How can a small protein grip a surface made of exposed strand backbone, aromatic rings, scattered charges and loops? Each polar group it covers gives up water and needs a new partner, while each nonpolar patch needs a matching shape. That is the problem posed here by the iron-sulfur cluster insertion protein ErpA.

Target sequence: MMAETLTLTESAAKRVAWIAQKQAKPAILRLSVEGGGCSGFQYKFDLAESADGDDSVSETDGVKLVVDPISLDLVSGSVVDFVESLGGAAFKVENPQAAAGCGCGSSFGI

Starting minibinder, 75 residues: SSEYEALADRVAASAREFLRDGGTVILEVEVRGGRVTFTALLQDEEDDRWVVYEFPFPTRADAEAFKALIEARLA

Co-folded model of the target and the binder:
């Protein structure tokens, strides 16, 4: 069937739940996405008080990931993870649309 | 080239805001399946807001040069 939803990993869900508890907020992570193609992607995360009526909602271990319909077109099929890497720990988006590349052949003339 | 410098300015300005607030900035170049991507991961100190910038590049050398432009602006 359709596999174009977003996935919030267990690691990411646990982190969101921890943050939400510390701040006395619902465990709802909002992802907002702008860009695409050669412009690159900008992902913004914050805690939401509730899902909007048109939001796409994914749920992992009682933690919700909400995405507005416009952002969903840009990020569908992505995995939202929480990883520890060089310099710290952060949320990371594995977006297959970003990996598809741009056909314009960008040039970096330095 | 002015387009890439403007993008680097935007990312660096955002990163400076996060760093000033005690946050974390991670700049990475990844090569996966023949694709080259620059990523800037920005996280505030309290872990309640995050911004991720992601830019594709045709070569690793181009992505590393872009990363260096940002690093120079943060230095």
């Amino acid at each position: 069937m359709m596999a174009e939803t977003l996935t919030l990993t267990e690691s990411a869900a646990k982190r969101v739940a921890w943050i939400a508890q510390k701040q006395a907020k619902p465990a709802i992570l909002r992802l907002s996405v702008e860009g695409g193609g050669c412009s690159g992607f900008q992902y913004k995360f914050d805690l939401a008080e509730s899902a909007d009526g048109d939001d796409s909602v994914s749920e992992t271990d009682g933690v919700k990931l909400v995405v507005d319909p416009i952002s969903l077109d840009l990020v569908s099929g992505s995995v939202v993870d929480f990883v520890e890497s060089l310099g710290g720990a952060a949320f990371k988006v594995e977006n297959p649309q970003a990996a598809a590349g741009c056909g314009c052949g960008s040039s970096f003339g330095i | 080239s002015s387009e890439y410098e403007a993008l680097a300015d935007r990312v660096a300005a955002s990163a400076r805001e996060f760093l000033r607030d005690g946050g974390t900035v991670i700049l990475e170049v990844e090569v996966r399946g023949g694709r080259v991507t620059f990523t800037a991961l920005l996280q505030d100190e309290e872990d309640d807001r995050w911004v991720v910038y992601e830019f594709p590049f045709p070569t690793r050398a181009d992505a590393e040069a872009f990363k260096a432009l940002i690093e120079a602006r943060l230095a």

Every structure and binding outcome here is computed, with no measurement behind it. Each design adds mutations to the running best, initially the starting binder, and only predicted improvements carry forward. Mutations always refer to the binder.

Problem: In the binder's third strand, W50 lies against target I19, L29, F45 and F91, and E54 hydrogen-bonds to target Y43. Both also pair with the target's backbone. What is the expected outcome of W50M/E54W relative to the running best?

Solution: Binding is likely impaired, and no reliable bound arrangement emerges. Methionine may cover the nonpolar patch less well than a broad ring, or tryptophan may crowd the polar site at 54; the two effects cannot be separated.

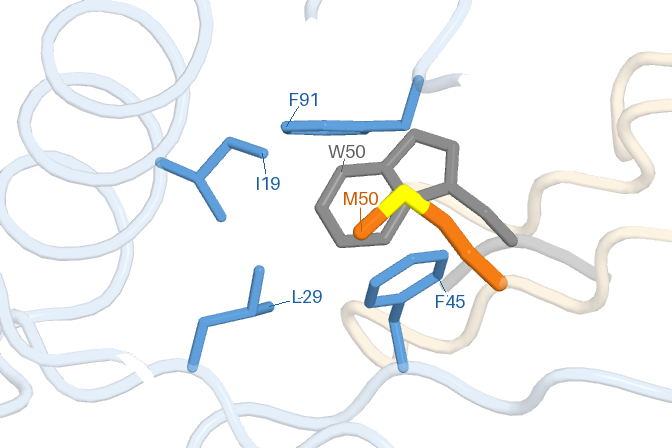
W50M beside target I19, L29, F45 and F91, with the old side chain gray, the new one orange and target residues blue. Only one of the repeated predictions is pictured each time, with dashes for its possible hydrogen bonds; the description keeps to bonds found in a majority of the models.

Problem: Next to binder E54 and its bond to target Y43, binder F55 rests on target S39 and G40. In which direction does E54S/F55K push binding?

Solution: Downward, by prediction, with the binder's placement uncertain. Serine may be too short to reach the tyrosine, and lysine lacks a flat face to lay over glycine.

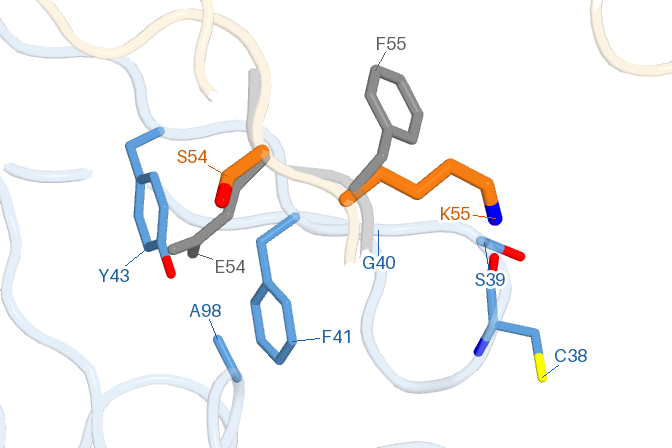
E54S/F55K superimposed on the earlier pose, near target S39, G40, F41 and Y43.

Problem: Binder R49, in the third strand, only grazes target F45. True or false: compared with the running best, R49K changes binding very little.

Solution: True, as modelled. Lysine grazes the same residue, with a few contacts shifting elsewhere. Keeping the positive charge at a marginal contact probably preserves what matters. R49 stays.

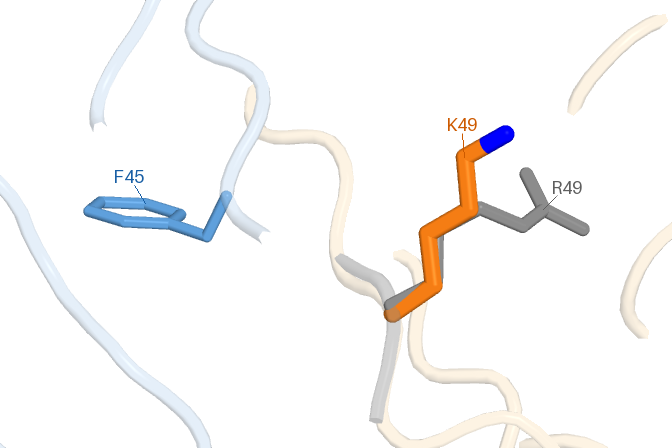
R49K beside target F45.

Problem: Binder F55's strand neighbor Y53 leans on target Q42. Give the expected outcome of Y53F.

Solution: Binding is likely improved, and Y53F is kept. The ring still meets target Q42, so the hydroxyl appears dispensable. Binder E45 replaces D47 in a salt bridge with target R15, and binder D48 reaches target K25 and L47. These shifts may explain the gain, which the unchanged local contact does not.

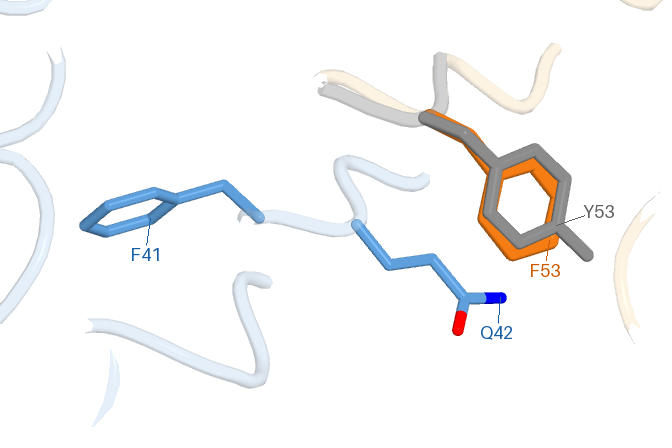
Y53F beside target F41 and Q42.

Problem: Binder R35, in the second strand, touches target A99, while binder E54 bonds to target Y43. Which way does R35F/E54M move binding?

Solution: Sharply downward in the prediction, leaving no trustworthy pose. Methionine is a poor substitute for a hydrogen-bonding carboxylate, though R35F may share the blame.

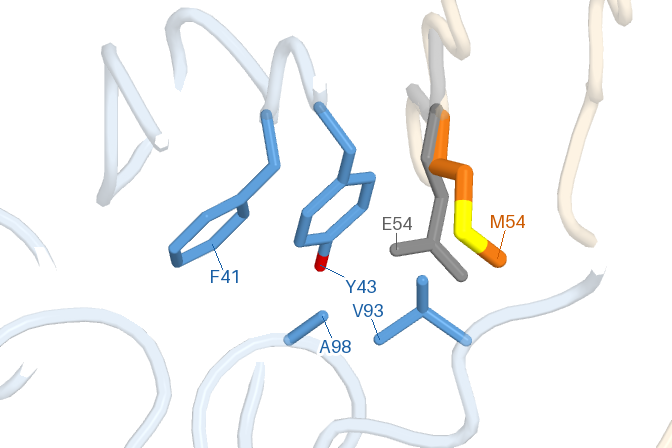
E54M superimposed on the earlier pose, near target F41, Y43, V93 and A98.

Problem: Binder V52 and E54 pair with the backbone of target Y43 and F41, respectively, and both contact that tyrosine. True or false: V52I/E54Q changes binding very little.

Solution: False; predicted binding improves, and both mutations are kept. The backbone pairing survives, and the larger I52 also reaches target K92. Q54 retains the bond to target Y43 and adds one to the backbone of target V93, plausibly because an amide can donate hydrogen bonds as well as accept them. Either mutation could be responsible.

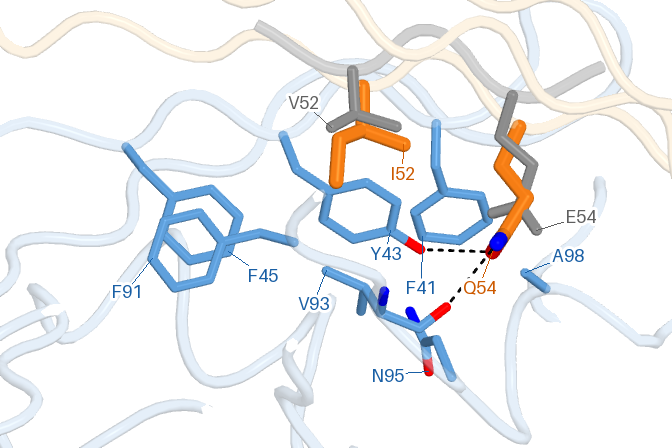
V52I/E54Q among target F41, Y43, F45, F91 and V93.

Problem: Binder R10, in the first helix, hydrogen-bonds to target Q42. Binder E45, in a loop, pairs with target R15 and touches I19. Report the expected outcome of R10K/E45K.

Solution: Binding is likely impaired. K10 keeps the hydrogen bond and adds a salt bridge to target E34, but K45 finds no lasting partner. Reversing the charge near target R15 is the probable cost.

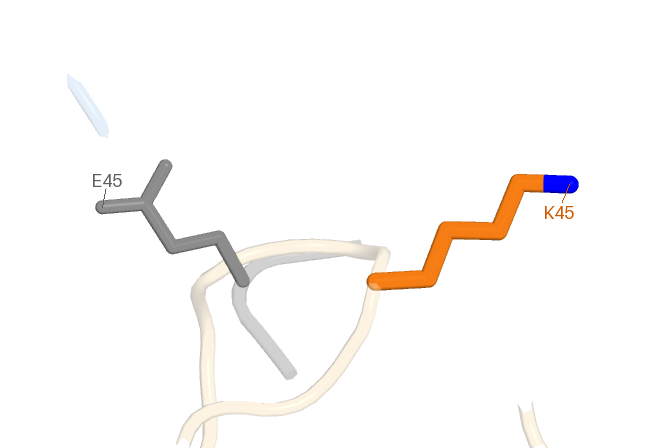
E45K, with the old binder superimposed on the new pose and no target residue near enough to draw.

Problem: Binder E28, in the first strand, forms a salt bridge with target K92. In which direction does E28D push binding?

Solution: Steeply downward, as computed. The bridge disappears, and binder R32 now sits near the like charge of target K92. Aspartate has the same charge as glutamate but is one carbon shorter, so reach seems to matter.

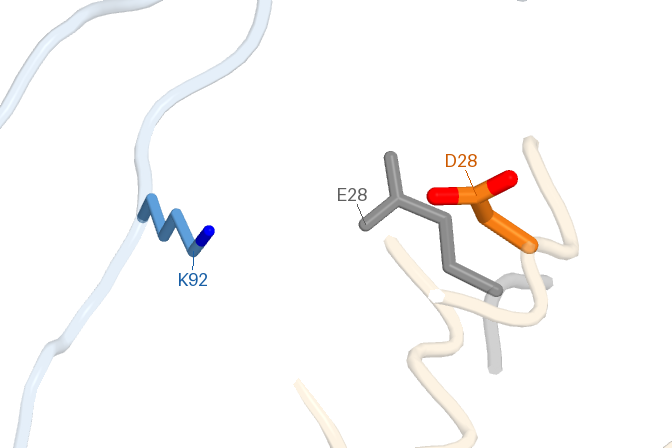
E28D beside target K92.

Problem: Binder E45 contacts target R15 and I19. True or false: E45Q alone makes little difference to binding.

Solution: False; predicted binding deteriorates greatly. Q45 holds neither contact, and binder D47 pairs with target R15 without repairing the loss. Glutamine is about the size of glutamate, which points to the negative charge as the useful feature.

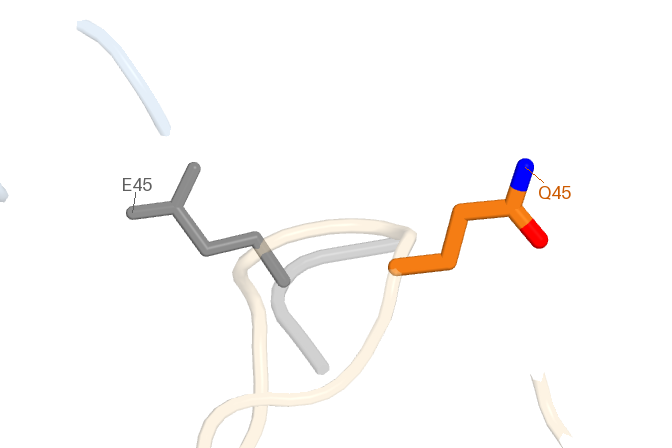
E45Q, with the old binder overlaid on the new pose and no target residue within drawing range.

Problem: Binder Q54 hydrogen-bonds to target Y43 and to the backbone of target F41 and V93. What outcome is expected for Q54F?

Solution: Binding is likely much impaired, and the complex cannot be modelled with confidence. Phenylalanine offers no side-chain hydrogen bonds. A need for a polar group with enough reach would also fit the designs carrying tryptophan, serine or methionine here.

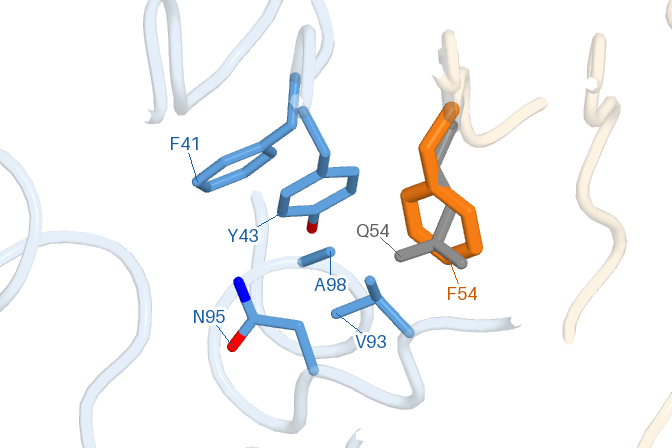
Q54F among target F41, Y43, V93, N95 and A98.

Problem: Binder I26, in the first strand, rests on target G88. Binder P56, in the third, brushes target A98 and A100 to C102. Where does I26R/P56A take binding?

Solution: Upward, by prediction, and both mutations carry forward. R26 lies along target G87 and G88 and hydrogen-bonds to the latter's backbone, while A56 only skims target A98 and F108. A glycine-rich loop exposes backbone that suits arginine, but removing proline may also relax the strand.

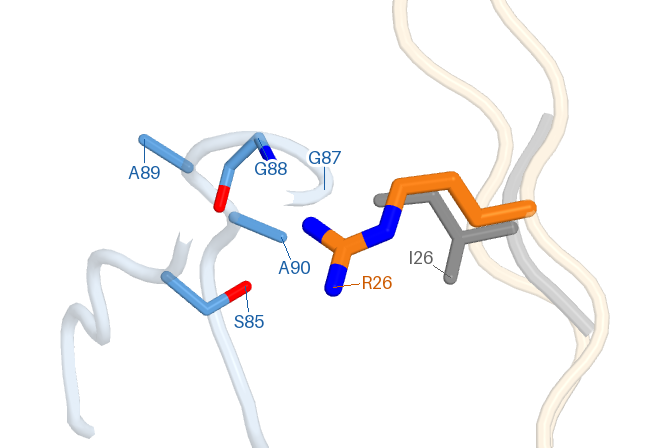
I26R beside target S85, G87, G88, A89 and A90.

Problem: Binder Y4, in the first helix, sits against target F108, and binder R49 grazes target F45. True or false: Y4N/R49K leaves binding nearly unchanged.

Solution: False; modelled binding deteriorates severely. N4 has no stable contact, K49 still grazes target F45, and binder E28 loses its bridge to target K92. Since R49K alone made little difference earlier, suspicion falls on the missing ring.

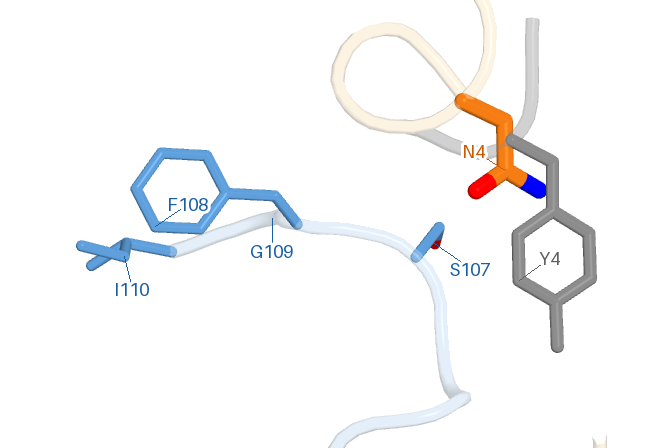
Y4N near target S107, F108, G109 and I110.

Problem: Now take Y4N alone, replacing the ring that meets target F108. Report its expected outcome.

Solution: Binding is likely much impaired again, so this mutation suffices. N4 scarcely reaches target F108; a small polar amide presumably cannot replace contact between aromatic rings.

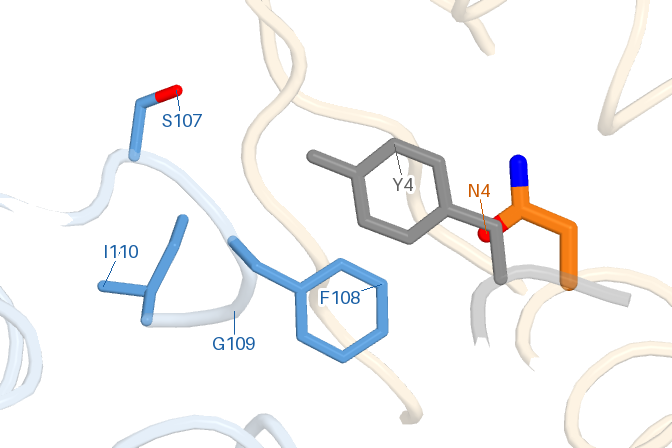
Y4N as a single mutation, near target S107, F108, G109 and I110.

Problem: Binder P58, in a loop, contacts target F108, which binder D62 in the second helix just brushes. In which direction does P58A/D62E push binding?

Solution: Nowhere much; the prediction stays put, as does the running best. A58 loses the contact and E62 skims target G109 and I110. Binder L7 now meets target F108, perhaps compensating.

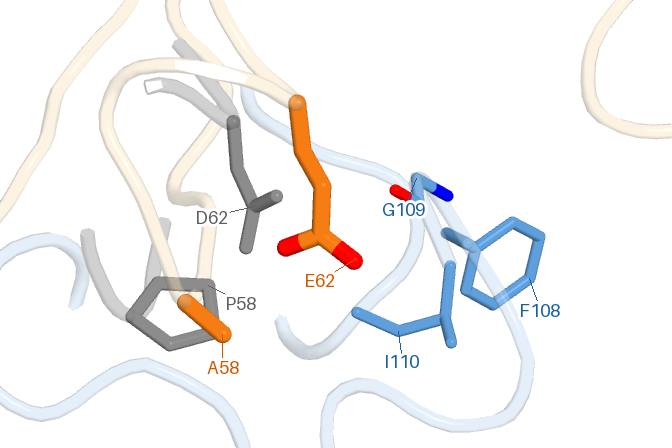
P58A/D62E near target F108, G109 and I110.

Problem: True or false: P58A alone, replacing the proline against target F108, changes binding very little.

Solution: True, according to the prediction, and P58 stays. The contact vanishes with nothing gained in its place, suggesting that it contributes little.

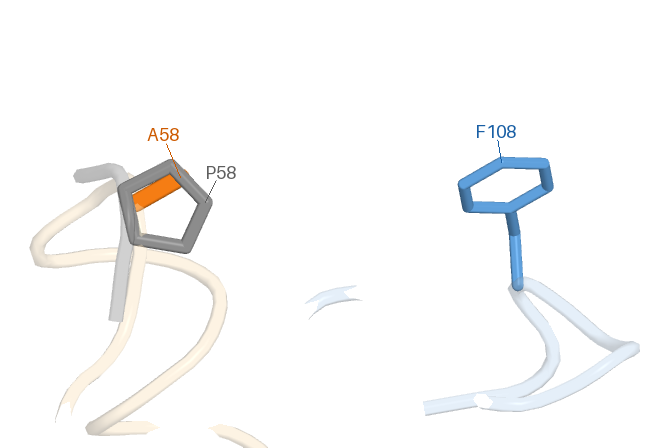
P58A beside target F108.

Problem: Binder E3, in the first helix, lightly touches target C38, while binder T39, in the second strand, has no consistent target partner. Give the expected outcome of E3R/T39Y.

Solution: Binding is likely improved, and both mutations are kept. R3 settles against target C38, and binder I52 gains target F91. Y39 still has no partner. Arginine's length may help, although an indirect effect of tyrosine on the binder's sheet is also possible.

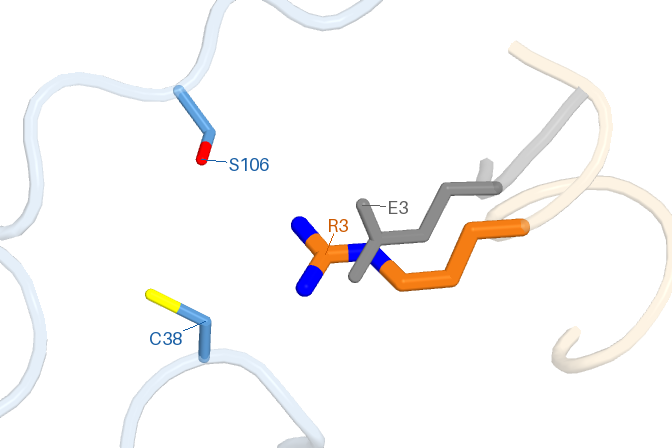
E3R beside target C38 and S106.

Problem: Binder I52 nestles among target Y43, F45, F91 and K92, and binder D62 now rests on target F108. Which way does I52M/D62W move binding?

Solution: Downward, as modelled. M52 keeps its backbone pairing and gains target V93 but loses target F45 and F91. W62 contacts target F108 and I110, while binder F66 loses its hold on that phenylalanine. Branched isoleucine may fit better, or tryptophan may displace a useful neighbor.

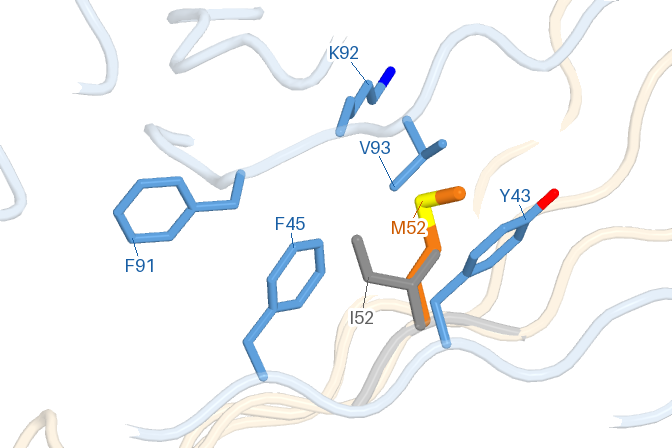
I52M among target Y43, F45, F91, K92 and V93.

Problem: Binder L7, in the first helix, skims target S39, and binder R32, in the first strand, has no persistent target contact. True or false: L7N/R32K hardly changes binding.

Solution: False; computed binding deteriorates. N7 brushes target C38, S39 and F108, and K32 brushes target E94. These faint contacts explain little. Losing leucine might disturb helix packing, as binder A65 also leaves target F108.

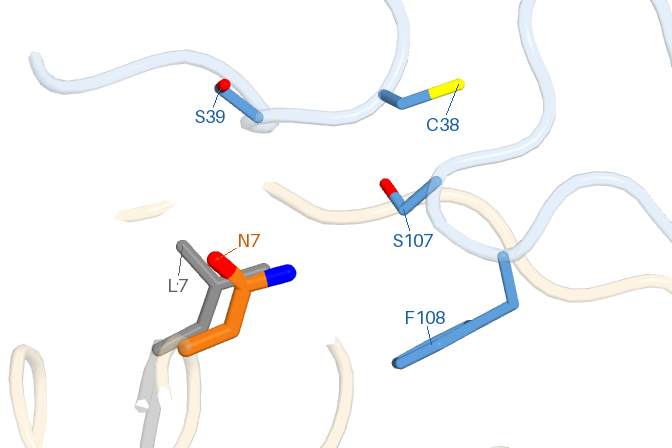
L7N near target C38, S39, S107 and F108.

Problem: Binder Y4 meets target F108, and binder I52 touches target Y43, F45, F91 and K92. Report the expected outcome of Y4N/I52V.

Solution: Binding is likely impaired. Binder N4, A65 and F66 all miss target F108, although binder L7 reaches it, and V52 retains only target Y43. Reduced nonpolar contact is the probable cause. The contacts do not settle why the drop is milder than for Y4N alone in an earlier binder.

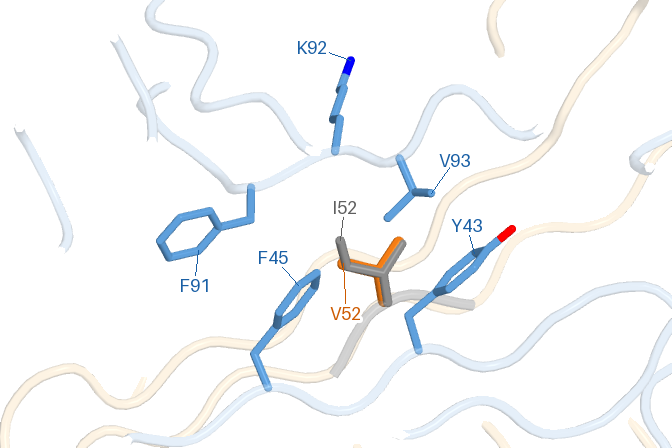
I52V among target Y43, F45, F91, K92 and V93.

The best design overall carries E3R/I26R/T39Y/V52I/Y53F/E54Q/P56A. It is predicted to bind far better than the start, and its interface is modelled with confidence.

Final sequence: SSRYEALADRVAASAREFLRDGGTVRLEVEVRGGRVTFYALLQDEEDDRWVIFQFAFPTRADAEAFKALIEARLA

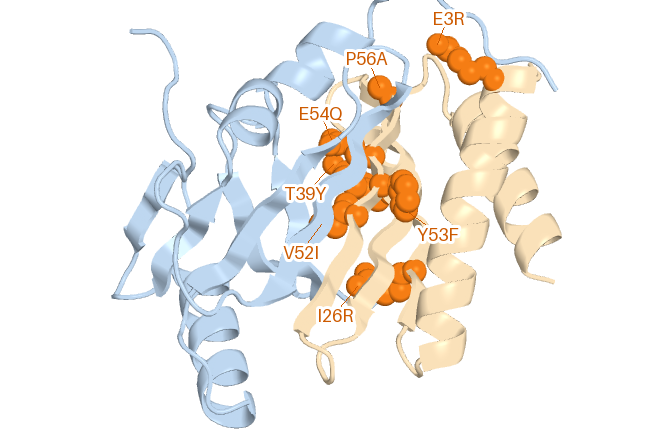
The whole final complex, with the target pale blue, the binder pale orange and side chains that differ from the start as orange spheres.

The predictions favor a binder strand whose positions 50, 52 and 54 pair with the backbone of target F45, Y43 and F41. Along it, they favor tryptophan at 50 and isoleucine at 52 against the nonpolar patch, phenylalanine at 53 and 55, and a long hydrogen-bonding side chain such as glutamine at 54. The preferences at 50, 52 and 55 rest on paired mutations, as does the support for arginine at binder positions 3 and 26, beside target C38 and the G87 loop.

Around that strand, the predictions favor an aromatic ring at binder position 4 against target F108, and glutamates at binder positions 28 and 45 for target K92 and R15. They disfavor shortening the acid at 28, removing the negative charge at 45, trading the ring at 4 for a small polar group, and placing a hydrophobic side chain at 54.